# Fitting an antibody to lipoprotein LpqH

How does a binder grip a surface where hydrophobic side chains lie among small polar groups and charges of both signs? This site on the mycobacterial lipoprotein LpqH poses that problem across its strands and loops: an antibody must cover nonpolar surface without leaving buried polar groups unpaired.

Target sequence: MPPGTAQVTINDHALPETHAVKCVPMGSLTAVTTGDSAVGTNAFVSNESALTAKSVNISNLGGFTGSFADGLQGAAGVTLQGYTYTIRGRAEGFDTDNASLRAVGTFTIKVAC

Starting antibody Fv: VH: QVQLVQSGAEVKKPGSSVKVSCKASGGSLSNNELSWVRQAPGQGLEWMGWIFSNPDATNYAQKFQGRVIITADESSNTAYMELNSLKSEDTAVYYCAKLDITIVQTGNKYGLDVKIIWGQGTMVTVSS VL: DIVLTQTPLSLPVSLGDQASISCRSSQSLLDKYGNNNLHWYLQKPGQSPKLLIYKASNRASGVPDRFSGSGSGTDFTLKISRVEAEDLGVYFCSQQAVDDPYTFGAGTKLELK

In silico complex, binder last:
Amino acid sequence: MPPGTAQVTINDHALPETHAVKCVPMGSLTAVTTGDSAVGTNAFVSNESALTAKSVNISNLGGFTGSFADGLQGAAGVTLQGYTYTIRGRAEGFDTDNASLRAVGTFTIKVAC
Amino acid sequence: QVQLVQSGAEVKKPGSSVKVSCKASGGSLSNNELSWVRQAPGQGLEWMGWIFSNPDATNYAQKFQGRVIITADESSNTAYMELNSLKSEDTAVYYCAKLDITIVQTGNKYGLDVKIIWGQGTMVTVSS
Amino acid sequence: DIVLTQTPLSLPVSLGDQASISCRSSQSLLDKYGNNNLHWYLQKPGQSPKLLIYKASNRASGVPDRFSGSGSGTDFTLKISRVEAEDLGVYFCSQQAVDDPYTFGAGTKLELK
């Protein structure tokens, strides 16, 4: 993928490619952001030992809002090929169309830093 | 560190309404669920409902459906719980509670600290 | 709604004793992702509840290792290896199953003999 691009898939529905990408190193963590706080994703990945996902927040994408938090809810894995992260897993939250019930949303976030 | 500070105690008459506030400081209410839970004197905990602020979405326990309204105001970073048609059995301490995920640094290493943060509680007494 | 039944409702102890509290769920809390969606809280008199154990067996941040949780499906146990004065209060189990309202057990009061 070209640097500065991202492809997000929520519940098996691929969303349009975006250039709203920010990758910020913070020691062993990298903050990976797509979109903005209202509509987007924010992830923290660690390379302290193995490459691992620590959190993923999904805000109103593909009709889903929710989070993965390592050590509390959801699950995620991450791979890096060149400068492209692939963060894949599941988050707990709600569907926009049925916000009265807790739901699980699946995600794949590909981000070329 | 996130803190949740609730409005003060209230004494209400049956048939009236109460609106309890829950203000967050040191963090945002957005993108995380916030729940309201009550506890009658000498009783266990009872979940009332939750809200995500942005988008504004709620889920209410069946027992409270139609009597409770949970809202949030992002500009003031404050959530509200309004309970209508009060009865004496609504006498309870009302708590807000929120999932909090923070980044903590130990030397050169970064980790996540995951907590449930509770407000201090608001006593609502319903009596004639 | 999922009913959580705690036993005992009152548990008198001496300081230094081991304590064991049971929580039984009316439905399995083991989800298709392998998580047991059962949590434990402690509430001291005049205080708000504090999370001790999440997802059946994981200690929350800052919780001493004398607390341990176990169980799966419908039967769960909280153990305190050596009771200290700060451990006295009411213990609640709670559940956050997908597509169900959150519910709580009635509580177990841990108190001095």

Binder residues are labelled VH or VL, and numbering runs sequentially along each chain. All structures and binding effects here are computed, not measured. Each round is compared with the best design so far, called the reference.

## 1. VL Y54→Q and VL Y102→V

Once VL Y54→Q in the framework and VL Y102→V in CDR-L3 are introduced, predicted binding stays about the same. Both mutations remove aromatic rings, but neither design can be placed reliably on the target, so there are no contacts to interpret. The starting design remains the reference.

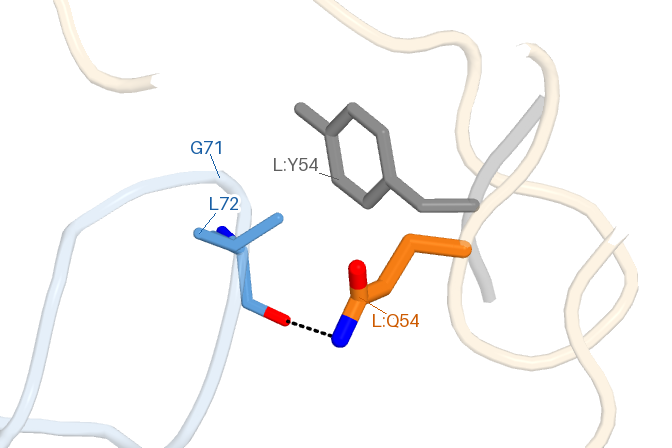
VL Y54→Q, with the old side chain in gray, the new one in orange, and target G71 and L72 in blue. Throughout, dashed lines are the polar contacts of just the one model drawn; the text follows the consensus of the predictions, so the two can differ.

## 2. VH E33→L and VL Y54→F

The predicted effect of VH E33→L with VL Y54→F is detrimental. CDR-H1 loses a charge and the framework a hydroxyl, but with the pose still uncertain, the cause is unclear. Neither is kept.

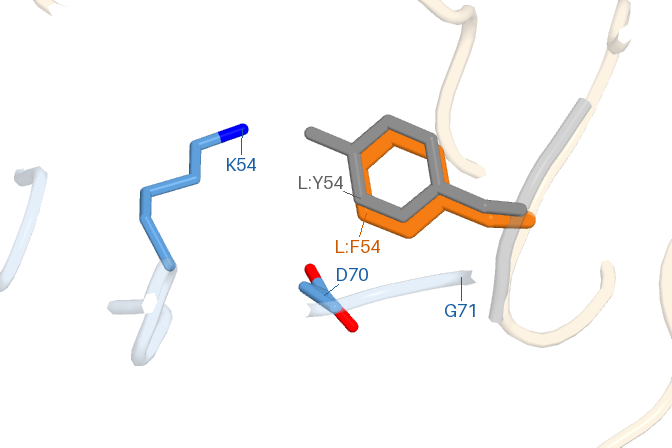
VL Y54→F near target K54, D70 and G71, with the old binder laid onto the new pose.

## 3. VL D100→Y

Think of VL D100→Y, in CDR-L3, as a large upgrade to predicted binding. A well-defined pose emerges, with the tyrosine lying against target S100 and R102 and hydrogen-bonding to the latter. Aspartate might seem the natural partner for arginine, but tyrosine probably helps by offering a broad ring as well as a polar tip. This becomes the reference.

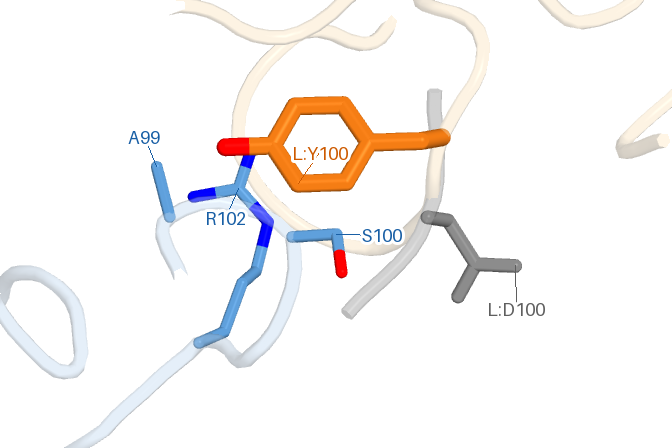
VL D100→Y near target A99, S100 and R102, with the old binder laid onto the new pose.

## 4. VH L112→V and VL V98→Q

Once VH L112→V and VL V98→Q are introduced, the modelled interaction strengthens. In CDR-H3, leucine only grazes target K54, whereas the shorter valine nestles against target L29, F44 and K54. VL position 98, in CDR-L3, merely brushes target R102 either way.

Elsewhere, VH I101 gains contact with target S55, and VL D31 no longer sits close to the like-charged target E92. A better hydrophobic fit is plausible, though neither mutation is tested alone. Both carry forward.

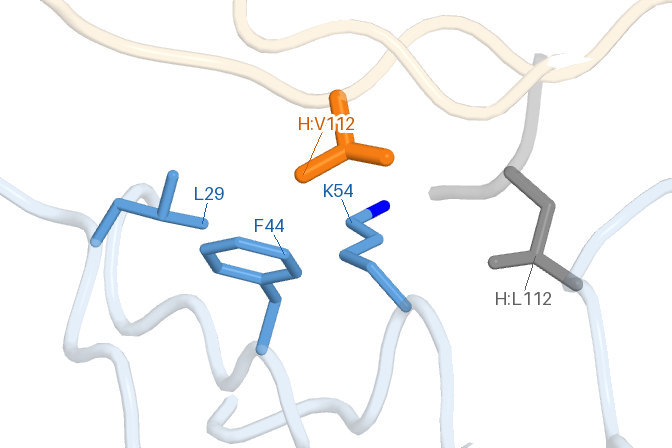
VH L112→V near target L29, F44 and K54, with the old binder laid onto the new pose.

## 5. VH N31→Y and VH Y110→A

The effect of VH N31→Y with VH Y110→A on computed binding is detrimental. In CDR-H1, hydrogen bonds to target S59 and the S37 backbone give way to packing against target N57. In CDR-H3, alanine retains target L29 but loses M26 and G27, and backbone hydrogen bonding shifts from target S28 to E48 and K54. Neighboring contacts rearrange too. Either mutation could be responsible, and both are dropped.

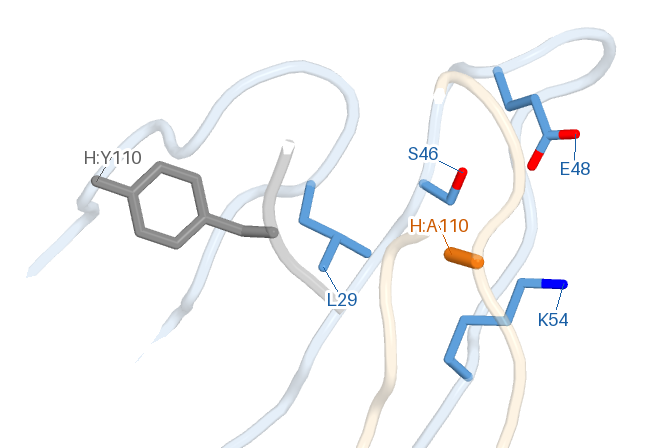
VH Y110→A near target L29, E48 and K54, with the old binder laid onto the new pose.

## 6. VH L99→F

Think of VH L99→F, in CDR-H3, as a downgrade to predicted binding. Both side chains rest on target L72, so the contacts do not explain the loss. The rigid ring may simply fit less comfortably. Leucine stays.

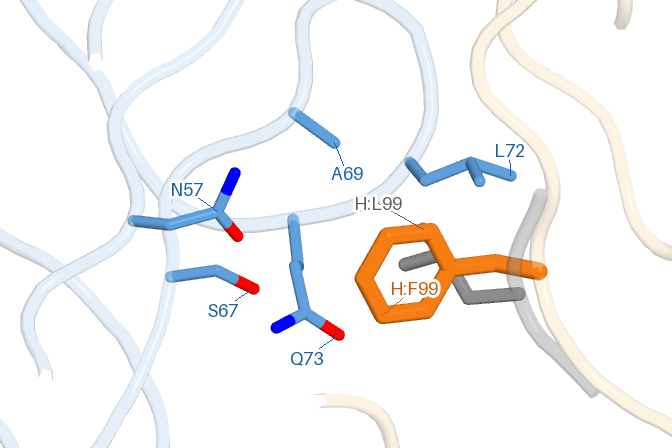
VH L99→F near target A69, L72 and Q73.

## 7. VH V112→P

Once VH V112→P enters CDR-H3, the modelled interaction weakens sharply. Proline keeps target K54 but loses the hydrophobic L29 and F44. VH N31 also loses its bond to the target S37 backbone, VH P55 and I101 lose contacts, and VL D31 again approaches target E92. Proline's constrained backbone may distort the loop and unsettle the wider interface. Valine stays.

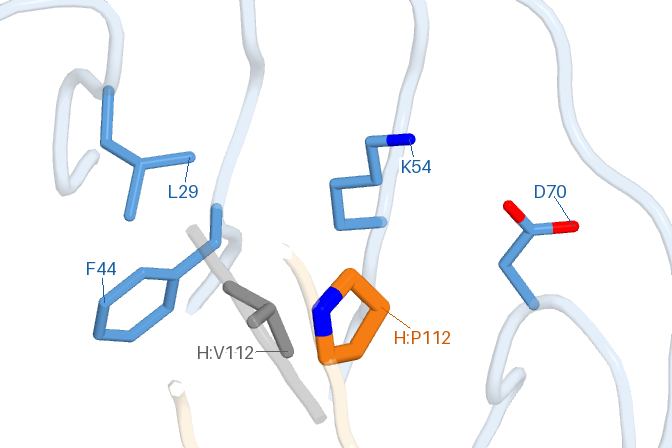
VH V112→P near target L29, F44 and K54.

## 8. VL K32→E and VL Y33→F

The predicted effect of VL K32→E with VL Y33→F, both in CDR-L1, is strongly detrimental. The lysine has no stable target partner, and glutamate only skims target V104. Phenylalanine keeps tyrosine's contacts with target R90 and V104 and adds G74, A75 and E92.

The VH contacts shift as well: I101 gains target A69 and L72, while L99 loses target L72 and N59 loses its bond to the target A99 backbone. The charge reversal may disturb the pose, but this pair cannot establish that. Neither is kept.

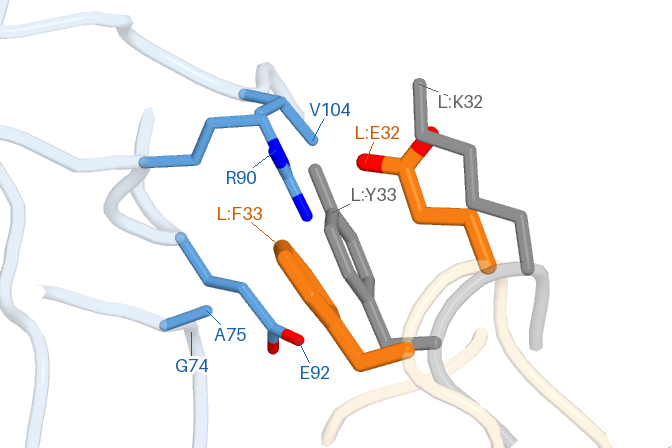
VL K32→E and Y33→F near target R90, E92 and V104, with the old binder laid onto the new pose.

## 9. VH F52→Y

Think of VH F52→Y, in CDR-H2, as an upgrade to predicted binding. Both rings lie against target T65 and F94, so the contacts leave the gain unexplained. The hydroxyl may suit these partly polar surroundings, although no new hydrogen bond appears. Tyrosine joins the reference.

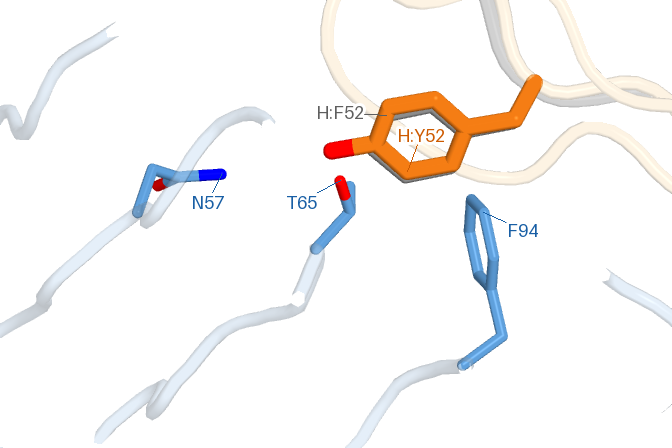
VH F52→Y near target N57, T65 and F94.

## 10. VL Q96→T

Once VL Q96→T is introduced in CDR-L3, the modelled interaction persists essentially unaltered. Both polar side chains scarcely reach target R102, which suggests that neither contributes much. Glutamine stays.

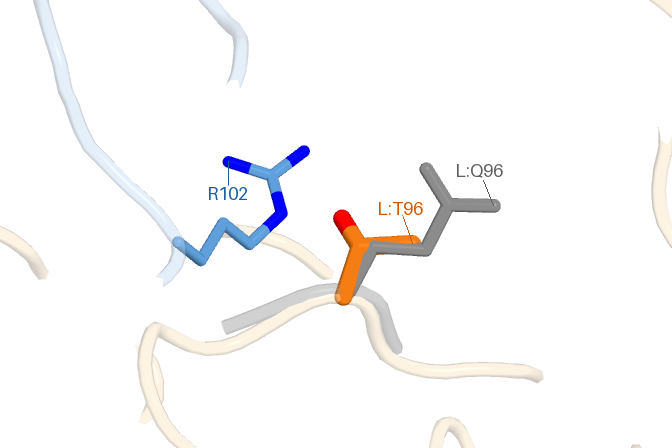
VL Q96→T near target R102.

## 11. VH I116→K and VL Y33→T

The computed effect of VH I116→K with VL Y33→T is detrimental. In CDR-H3, isoleucine meets target L72, while the charged lysine finds no lasting partner. In CDR-L1, the smaller threonine keeps target R90 but loses V104. The salt bridge from VH K109 to target E48 also disappears. Lost packing at either position could matter, and both mutations are dropped.

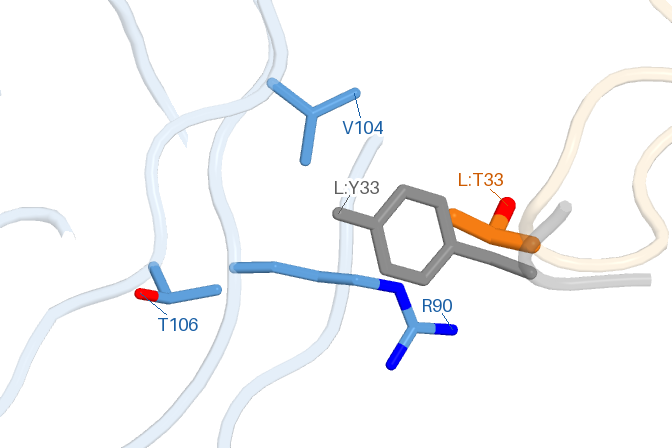
VL Y33→T near target R90, V104 and T106.

## 12. VH I101→V

Think of VH I101→V, in CDR-H3, as roughly neutral for predicted binding. The shorter side chain keeps target S55 but gives up A69. VH L99 picks up that contact, perhaps compensating. The reference is unchanged.

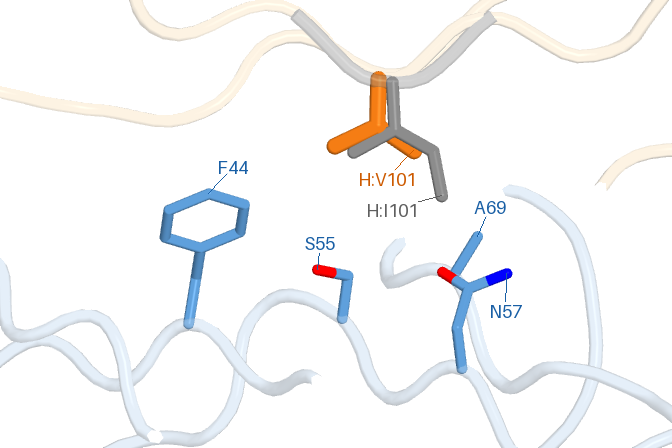
VH I101→V near target S55 and A69.

## 13. VH Y52→F and VL Q96→R

Once VH Y52→F and VL Q96→R are introduced, the modelled interaction weakens. The CDR-H2 ring still meets target T65 and F94. In CDR-L3, arginine grazes target R102, as glutamine does, and also L72 and Q73. Undoing round 9 probably accounts for some of the loss, leaving arginine's share unknown. Neither is kept.

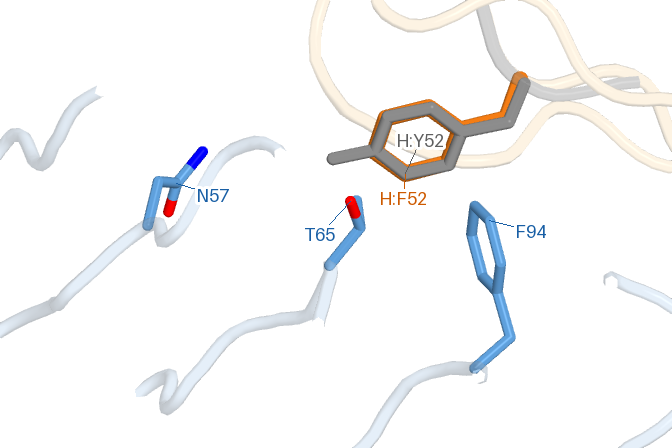
VH Y52→F near target N57, T65 and F94.

## 14. VL Y33→F

The predicted effect of VL Y33→F alone is about neutral. This CDR-L1 ring still covers target R90 and V104, and VH E33 gains a salt bridge to target R102 without clear net benefit. The hydroxyl seems dispensable, which points to VL K32→E, alone or in combination, as the likely problem in round 8. Tyrosine stays.

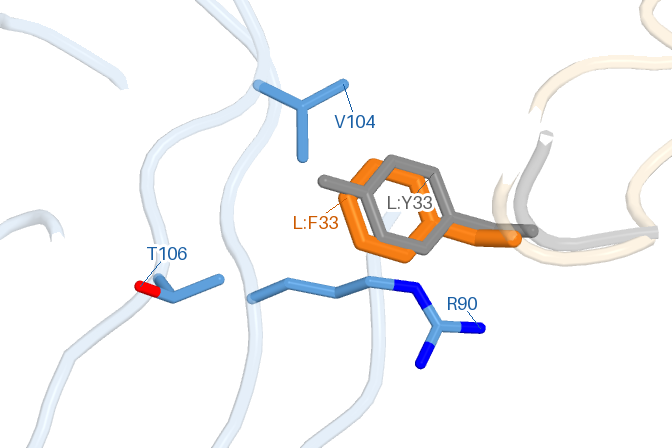
VL Y33→F near target R90, V104 and T106.

## 15. VH I103→V

Think of VH I103→V, in CDR-H3, as roughly neutral for predicted binding. Valine loses target M26 but holds L29 and F44, apparently covering enough of this hydrophobic patch. The reference keeps isoleucine.

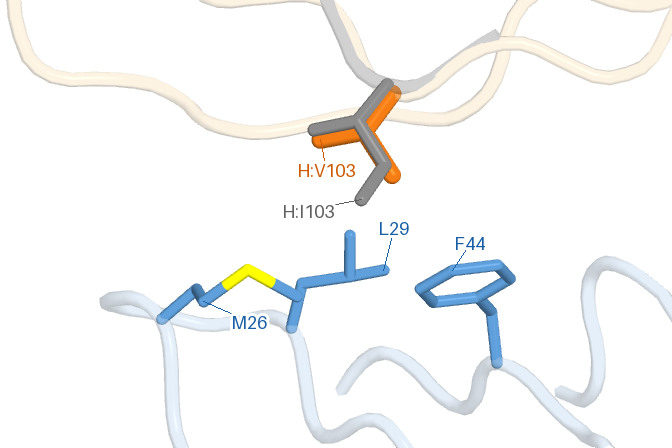
VH I103→V near target M26, L29 and F44.

## What this target wants

The best design comes from round 9. It carries VH F52→Y, VH L112→V, VL V98→Q and VL D100→Y, and is predicted to bind far better than the start, with a confidently modelled interface.

Final sequence: VH: QVQLVQSGAEVKKPGSSVKVSCKASGGSLSNNELSWVRQAPGQGLEWMGWIYSNPDATNYAQKFQGRVIITADESSNTAYMELNSLKSEDTAVYYCAKLDITIVQTGNKYGVDVKIIWGQGTMVTVSS VL: DIVLTQTPLSLPVSLGDQASISCRSSQSLLDKYGNNNLHWYLQKPGQSPKLLIYKASNRASGVPDRFSGSGSGTDFTLKISRVEAEDLGVYFCSQQAQDYPYTFGAGTKLELK

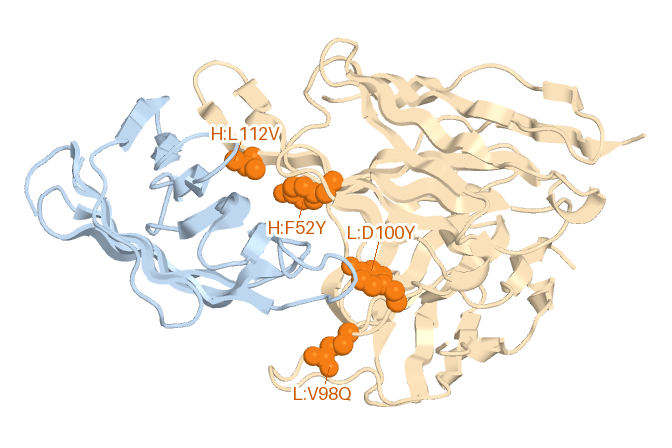
The final complex, with the target pale blue, the binder pale orange, and side chains that differ from the start as orange spheres.

The predictions favor a hydrophobic CDR-H3 face. VH I103, Y110 and V112 cover the patch around target L29, while VH L99, I101, V114 and I116 gather around target A69 and L72. Valine is tolerated at either VH 101 or 103.

They also favor rings on mixed surfaces: tyrosine at VL 100 against target S100 and R102, tyrosine at VH 52 against target T65 and F94, and tyrosine or phenylalanine at VL 33. Polar partners complete the modelled interface, including the hydrogen-bonding VH N31 and salt bridges from VH K109 to target E48 and from VL K55 to target E92.

The predictions argue against proline at VH 112 and phenylalanine at VH 99. Less certainly, because these mutations come in pairs, they discourage charge reversal at VL 32, a bulky ring at VH 31, alanine at VH 110, lysine at VH 116 and threonine at VL 33.